Fitting a helical minibinder to a partly greasy, partly charged surface

The problem at this site is to cover a long strip of hydrophobic side chains between helices while accommodating the charged residues along its edges. The target is an unannotated protein from Actinomycetota, possibly a single domain of it, and the binder has 92 residues. All structures and binding outcomes here are computed predictions, not measurements.

Target sequence: MARQQPVASDLRNLVTSLRMSADFERMGDFAHHVARIARMRYPNTAVPAELVDTIQSMGDVAVALINKVTGLLQSRDINVALEVERDDDEMDRLHRKLFATLLDDAWPHGIETAIDMTLLGRYYERCADHTVSISRRVYFLVTGEYAEKQS

Starting binder: MEEEREELKEELEKARKSRLVRAKALALFIKLATLLVVGSANNGENKKEVEEIRAELAELMKEHGMDQDPSITESMEELLEEIREIVEERAQ

A model of the two together, with the target as the first chain:
């Protein structure tokens, strides 16, 4: 009974590491899909002028979330993990703003462009979802608790 | 038994460092893809920024063991080549 057990925390770290690796791989796939839309429309611009700021902002939020998660992986500061979840609200807002524009009866850019913008919005939103997933894994790794649990 | 524990700890630290490098590369990857899709590289307004980010990503991939994860490396190399083609086509 007093025998030394295998280091359970090291195994938990390994499993979490594998799951986070999958999260990063998915985000890379979505970024690649964004680039493919641009290549497919080249030399034309895939994003119409009225949506450039919205799409750029979605990209900026995704980059900011990944940079925050990168810092979180080093620091393990649980307050940063909670910040990631709040910062994801901005992606949700931008995603809703994008869809409101696409669903407007006055949409002037045609169905093919609307489909491209729908896909772009989904790709950025999915990237953000994976950063939240990583932040929750780090929160659990440090605290042993899911964020929903009351103290 | 002590040697096996030390080997596991070394593997975990190696994986942790690799994960940090991958996360940094991913941020650059998304930034490049976004600049490309909004048309900035096509119009030349962000050409310098695109080239700087491309160079930084390529250097990161070369120096920091991204070759130890070939599937991710292949995806990023494909993107870098697609971006290079777009940037060079504007030079003609």
């Amino acid at each position: 009974m007093a025998r030394q057990q295998p280091v359970a925390s090291d195994l938990r770290n390994l499993v979490t590491s594998l799951r986070m690796s999958a999260d990063f791989e998915r985000m890379g796939d979505f970024a690649h899909h964004v680039a493919r839309i641009a290549r497919m429309r080249y030399p034309n611009t895939a994003v119409p002028a009225e949506l450039v700021d919205t799409i750029q902002s979605m990209g900026d939020v995704a980059v900011a979330l990944i940079n925050k998660v990168t810092g979180l992986l080093q620091s393990r500061d649980i307050n940063v993990a909670l910040e990631v979840e709040r910062d994801d609200d901005e992606m949700d807002r931008l995603h809703r703003k994008l869809f409101a524009t696409l669903l407007d009866d006055a949409w002037p850019h045609g169905i093919e462009t609307a489909i491209d913008m729908t896909l772009l919005g989904r790709y950025y939103e999915r990237c953000a979802d994976h950063t939240v997933s990583i932040s929750r894994r780090v929160y659990f790794l440090v605290t042993g608790e899911y964020a929903e649990k009351q103290s | 038994m002590e040697e096996e524990r030390e080997e596991l700890k070394e593997e975990l630290e190696k994986a942790r460092k690799s994960r940090l490098v991958r996360a940094k590369a991913l941020a650059l990857f998304i930034k490049l893809a976004t600049l490309l899709v909004v048309g900035s590289a096509n119009n030349g307004e962000n050409k310098k920024e695109v080239e700087e980010i491309r160079a930084e990503l390529a250097e990161l991939m070369k120096e920091h063991g991204m070759d130890q994860d070939p599937s991710i490396t292949e995806s990023m190399e494909e993107l870098l080549e697609e971006i290079r083609e777009i940037v060079e086509e504007r030079a003609q």

The binder's first helix lies along the strip, and its third helix reaches the edge near target R39 and Y42. Swaps are always in the binder, and target residues are labelled as such. Each variant is built on and compared with the baseline, meaning the best design so far.

The combination R5I, L20G, L26F and E85K is expected to reduce affinity. Glycine gives up L20's packing against target L73 and Q74, and lysine removes E85's salt bridge to target R39. F26 keeps target F24 but trades target M27 and I66 for G28. Any of these losses could contribute.

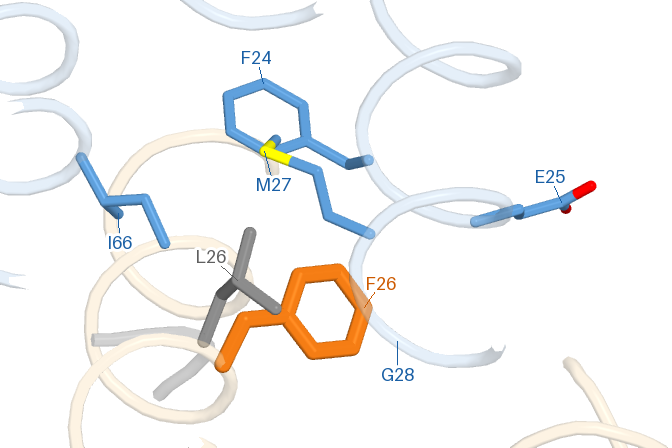
L26F beside target F24, M27, G28 and I66, with the old side chain gray, the new one orange and target residues blue. Each close-up shows one of several predicted models, with close polar atoms joined by dashes; a bond that most other predictions lack is treated as absent in the text.

I30K alone is strongly disfavored by the calculation. The isoleucine rests against target V63 and I66, whereas the lysine variant cannot be placed reliably. The likely reason is the cost of burying a charge among hydrophobic side chains.

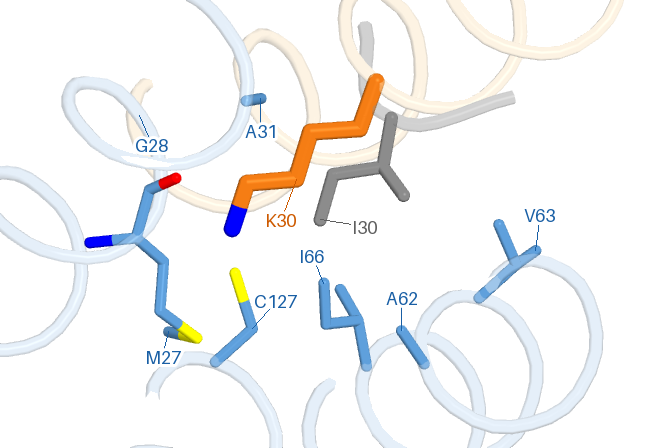
I30K laid onto the earlier design's pose, near target M27, V63 and I66.

For R19T, T34F, E78Q and E89I, the predicted effect is negative. Hydrogen bonds from R19, T34 and E89 to target S17, Y124 and Y42, respectively, all disappear. F34 finds packing against target A31, V34, A62 and Y124, but the binder shifts, and the new hydrophobic contact apparently fails to cover the losses.

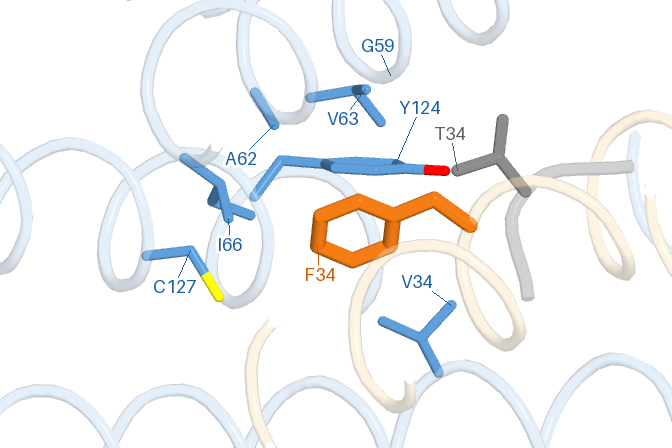
T34F among target V34, G59, A62 and Y124.

A variant with K9Y, K24Y, L36F and G39Q is inferior by the score. F36 meets the same target A35 and A38 as the leucine, and the other new side chains add no firm contact. Meanwhile, packing slips elsewhere, including between binder V37 and target I37, so the extra bulk seems to buy nothing.

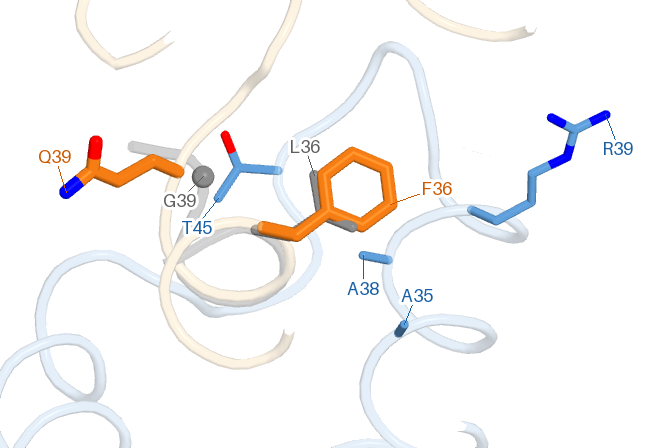
L36F and G39Q near target A35, A38, R39 and T45.

Together, R5T, K9E, A27I and T34F are expected to reduce affinity sharply. F34 again sacrifices the hydrogen bond to target Y124, and E9 puts a negative charge beside target D10. Both are plausible causes. I27 keeps target I66 and adds target T70, but its own effect cannot be separated out.

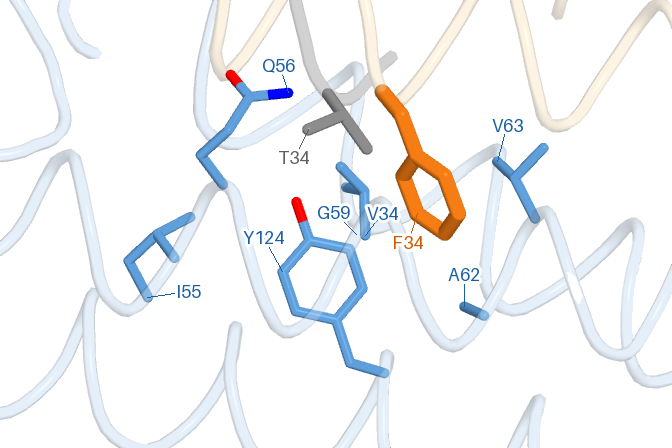
T34F beside target V34, Q56, A62 and Y124.

The set R22Q, I30F, S75E and L79K is favored by the calculation, and all four swaps enter the baseline. Where I30 touches target V63 and I66, the phenylalanine reaches a pocket lined by target M27, F30, A31, I66, Y124 and C127, a good chemical match for an aromatic ring. On the third helix, K79 leaves target A35 and forms salt bridges with target E25 and D29. Q22 exchanges a hydrogen bond to target S21 for packing against target F24, while E75 sits near the like charge of target E25. Pocket filling and charge pairing are both reasonable explanations, though neither is isolated here.

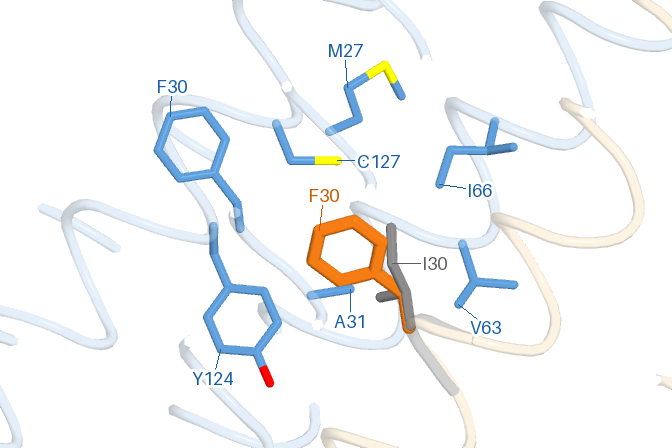
I30F among target M27, F30, A31, I66, Y124 and C127.

With R16F, F30M, V37L and V38L, predicted affinity is about unchanged, so the baseline stays. F16 gains target S17, M20 and L141, and L38 extends to target V47 and Q56. However, M30 retains only part of the ring's pocket contacts, and L37 loses target I37. Gains and losses may be cancelling.

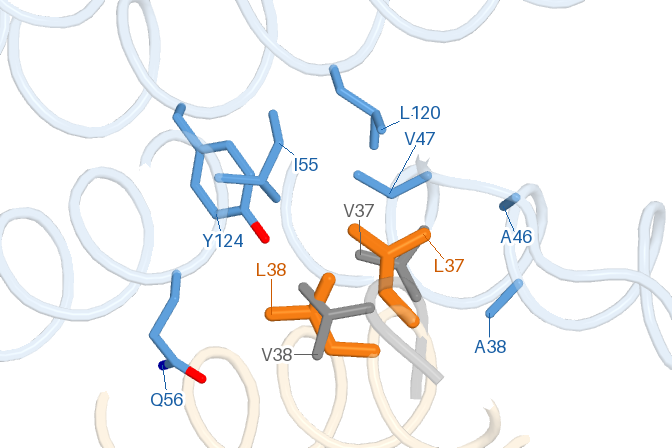
V37L and V38L near target A38, V47, I55, Q56 and L120.

V37M by itself has a negative predicted effect. Methionine keeps the valine's partners, target V34, I37, A38, V47 and L120, and adds target A46, so the contacts don't explain the result. Possibly a compact side chain fits this hollow with less strain than a long, flexible one.

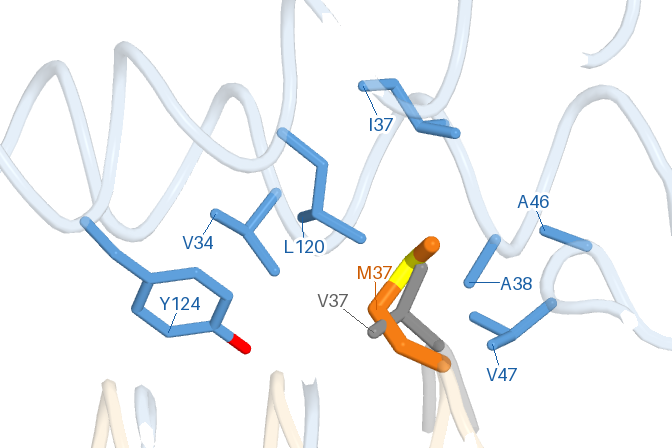
V37M surrounded by target V34, I37, A38, A46, V47 and L120.

The calculation heavily disfavors A15R, R19K, L26R and K31L as a group. No dependable binding arrangement emerges, so only the old contacts offer clues. L26R is a natural suspect because it introduces charge where leucine lies against target F24, M27 and I66. Replacing R19 may also cost its hydrogen bond to target S17.

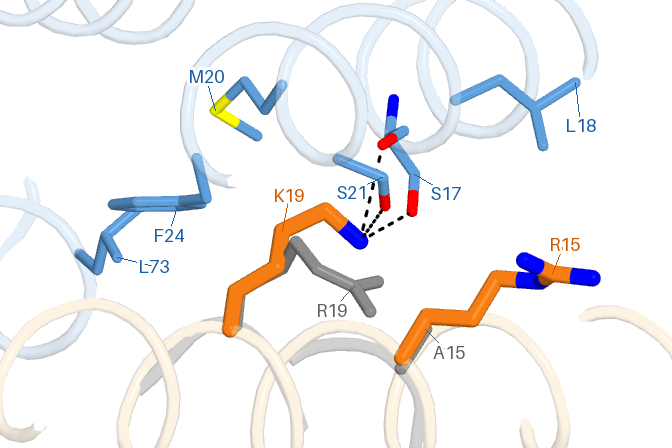
R19K and A15R near target S17, M20, S21 and F24.

E4S is neutral by the score and is not kept. Neither side chain holds a contact with the target from this spot at the start of the first helix.

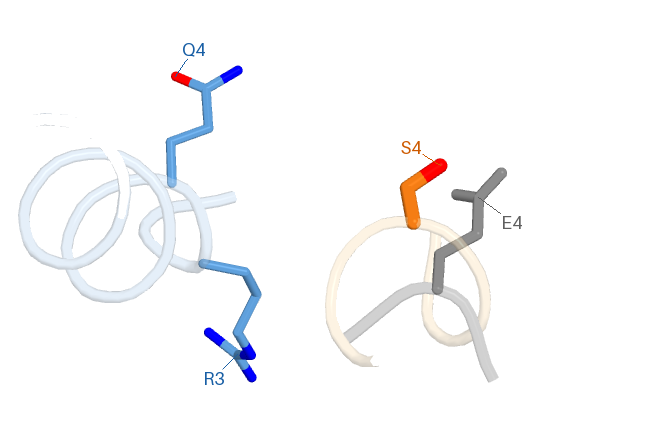
E4S with target R3 and Q4.

Swapping in E75D makes no appreciable predicted difference, and the baseline keeps glutamate. The shorter acid still sits close to target E25, leaving the charge mismatch in place.

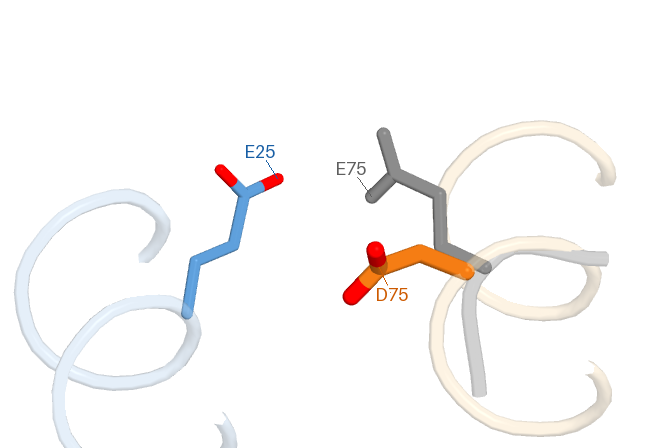
E75D beside target E25.

R16K leaves expected affinity where it is and is not carried forward. Arginine only grazes target L73 and Q74, while lysine lies near the positive target R76. As in the previous variant, binder K79 loses its salt bridge to target E25, which suggests that this pairing is dispensable.

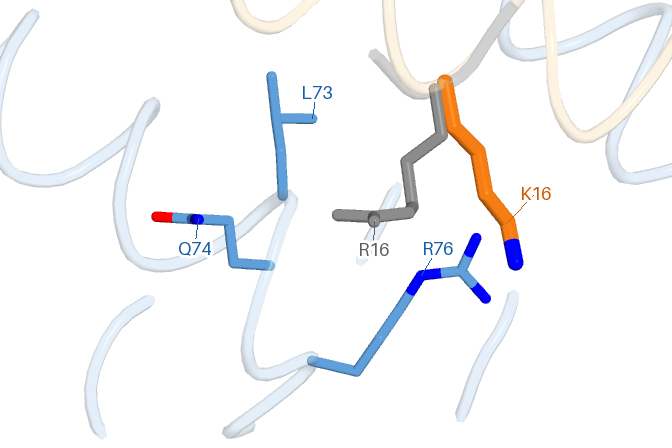
R16K near target L73, Q74 and R76.

The variant combining L8I, Q22R, F30I and E45A is inferior by the score. I30 withdraws from the pocket to target V63 and I66, R22 recovers its hydrogen bond to target S21, and I8 loses target L14. Position 45 is away from the interface. This supports a role for the ring at position 30, although the accompanying swaps prevent a clean attribution.

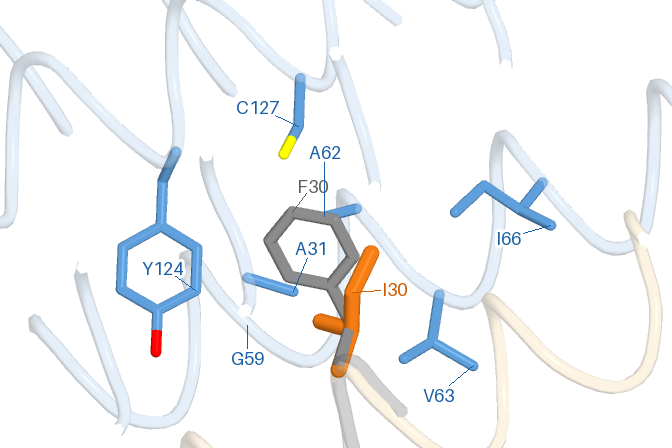
F30I among target A31, V63, I66, Y124 and C127.

For V38T, the predicted effect is negligible, and valine stays. Threonine has a similar branched shape, keeps target I55 and also reaches target V52, so the position appears to tolerate a hydroxyl.

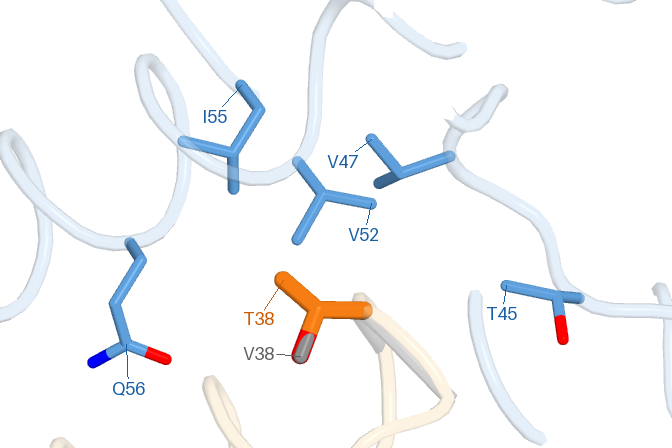
V38T near target V47, V52, I55 and Q56.

R5E is neither favored nor disfavored, so it is left out. A glancing contact with target V7 becomes one with target P6, probably too peripheral for the charge reversal to matter.

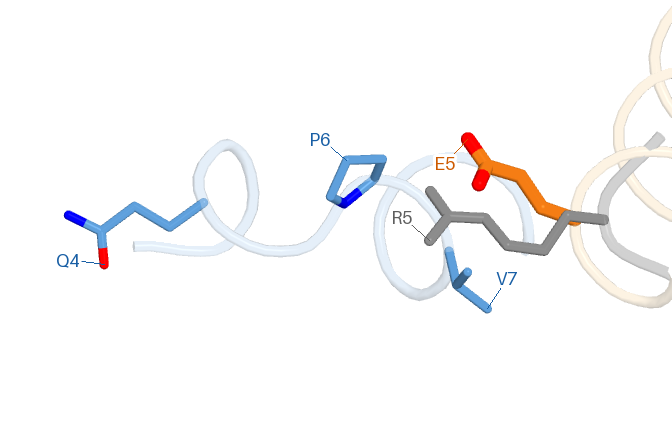
R5E beside target Q4, P6 and V7.

Q92M comes out level with the baseline by the score and is not adopted. At the binder's C terminus, either side chain merely brushes target Y42.

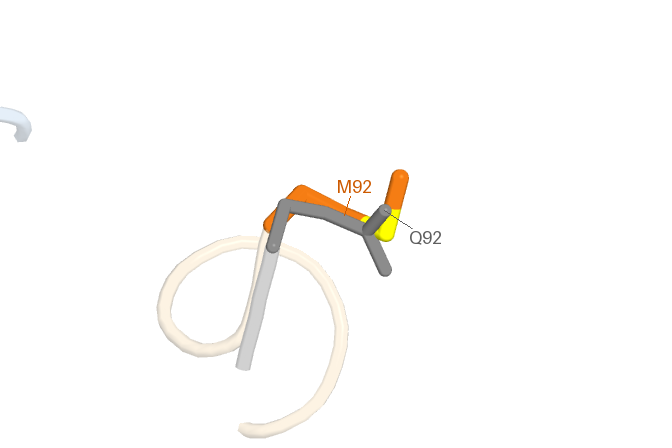
Q92M, with no target residue close enough to be drawn.

Making E4V, L8D, A23P and L26M together is expected to reduce affinity. D8 loses the leucine's packing against target D10 and L14, and M26 exchanges target F24 for G28. P23 keeps the alanine's contacts with target F24 and T70, but proline lacks a backbone NH and may distort the middle of this helix.

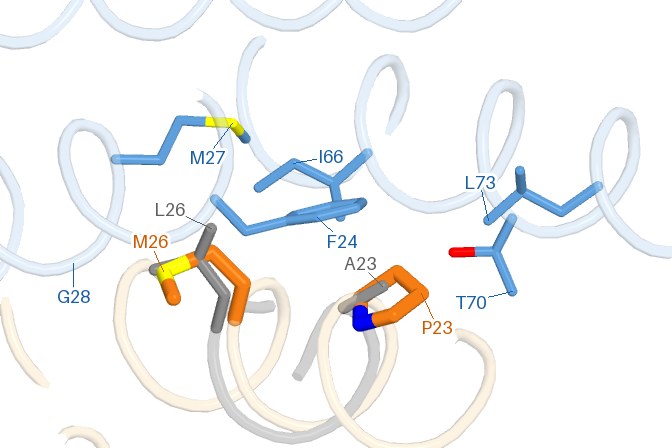
L26M and A23P near target F24, M27, G28, I66 and T70.

A27W alone is expected to enhance affinity and joins the baseline. Alanine reaches only target I66, whereas tryptophan covers target V63 as well and hydrogen bonds to target N67. An indole offers a broad hydrophobic face plus an NH donor, which probably suits this boundary between greasy and polar surface. Binder T73 and M76 also pick up target E25, while some packing against target T70 and I66 is lost elsewhere.

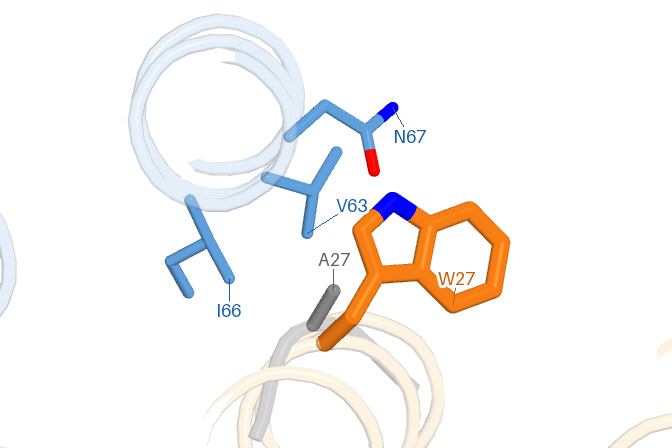
A27W beside target V63, I66 and N67.

That variant is the best overall. It carries R22Q, A27W, I30F, S75E and L79K, is far superior to the starting design by the score, and has a confidently predicted interface.

Final binder: MEEEREELKEELEKARKSRLVQAKALWLFFKLATLLVVGSANNGENKKEVEEIRAELAELMKEHGMDQDPSITEEMEEKLEEIREIVEERAQ

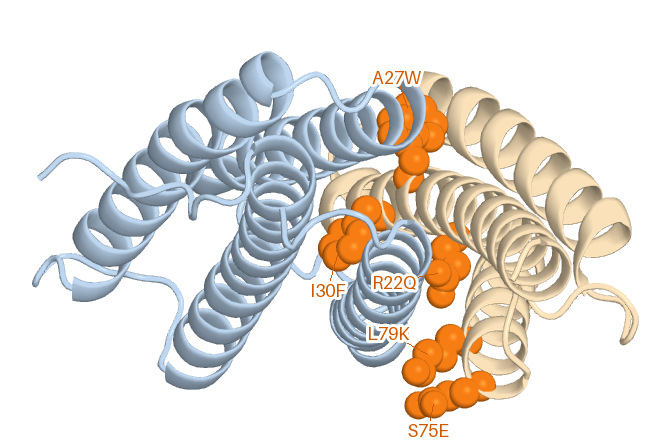
The whole final complex, with the target pale blue, the binder pale orange and side chains that differ from the start as orange spheres.

The predictions favor a hydrophobic face on the binder's first helix, with phenylalanine at 30 in the pocket by target M27, Y124 and C127, and tryptophan at 27 reaching target N67. Only the tryptophan's benefit is shown by a single swap. Nearby, valine is preferred to methionine at 37. Leucine at 8, 20 and 26 and the hydrogen bonding R19 and T34 look worth keeping, though that evidence comes from combined swaps. On the third helix, the favored design matches the charges along the edge, with K79 facing target D29 and E82, E85 and E89 facing target R39.

The predictions argue against lysine at 30 and, less directly, against charge at 8 or 26, phenylalanine at 34, and glycine or proline within the binding helix. Changes at the binder's ends make little computed difference when tried alone, so the place to look for predicted affinity is the middle of the first helix, with side chains matched to the shape and polarity of each pocket.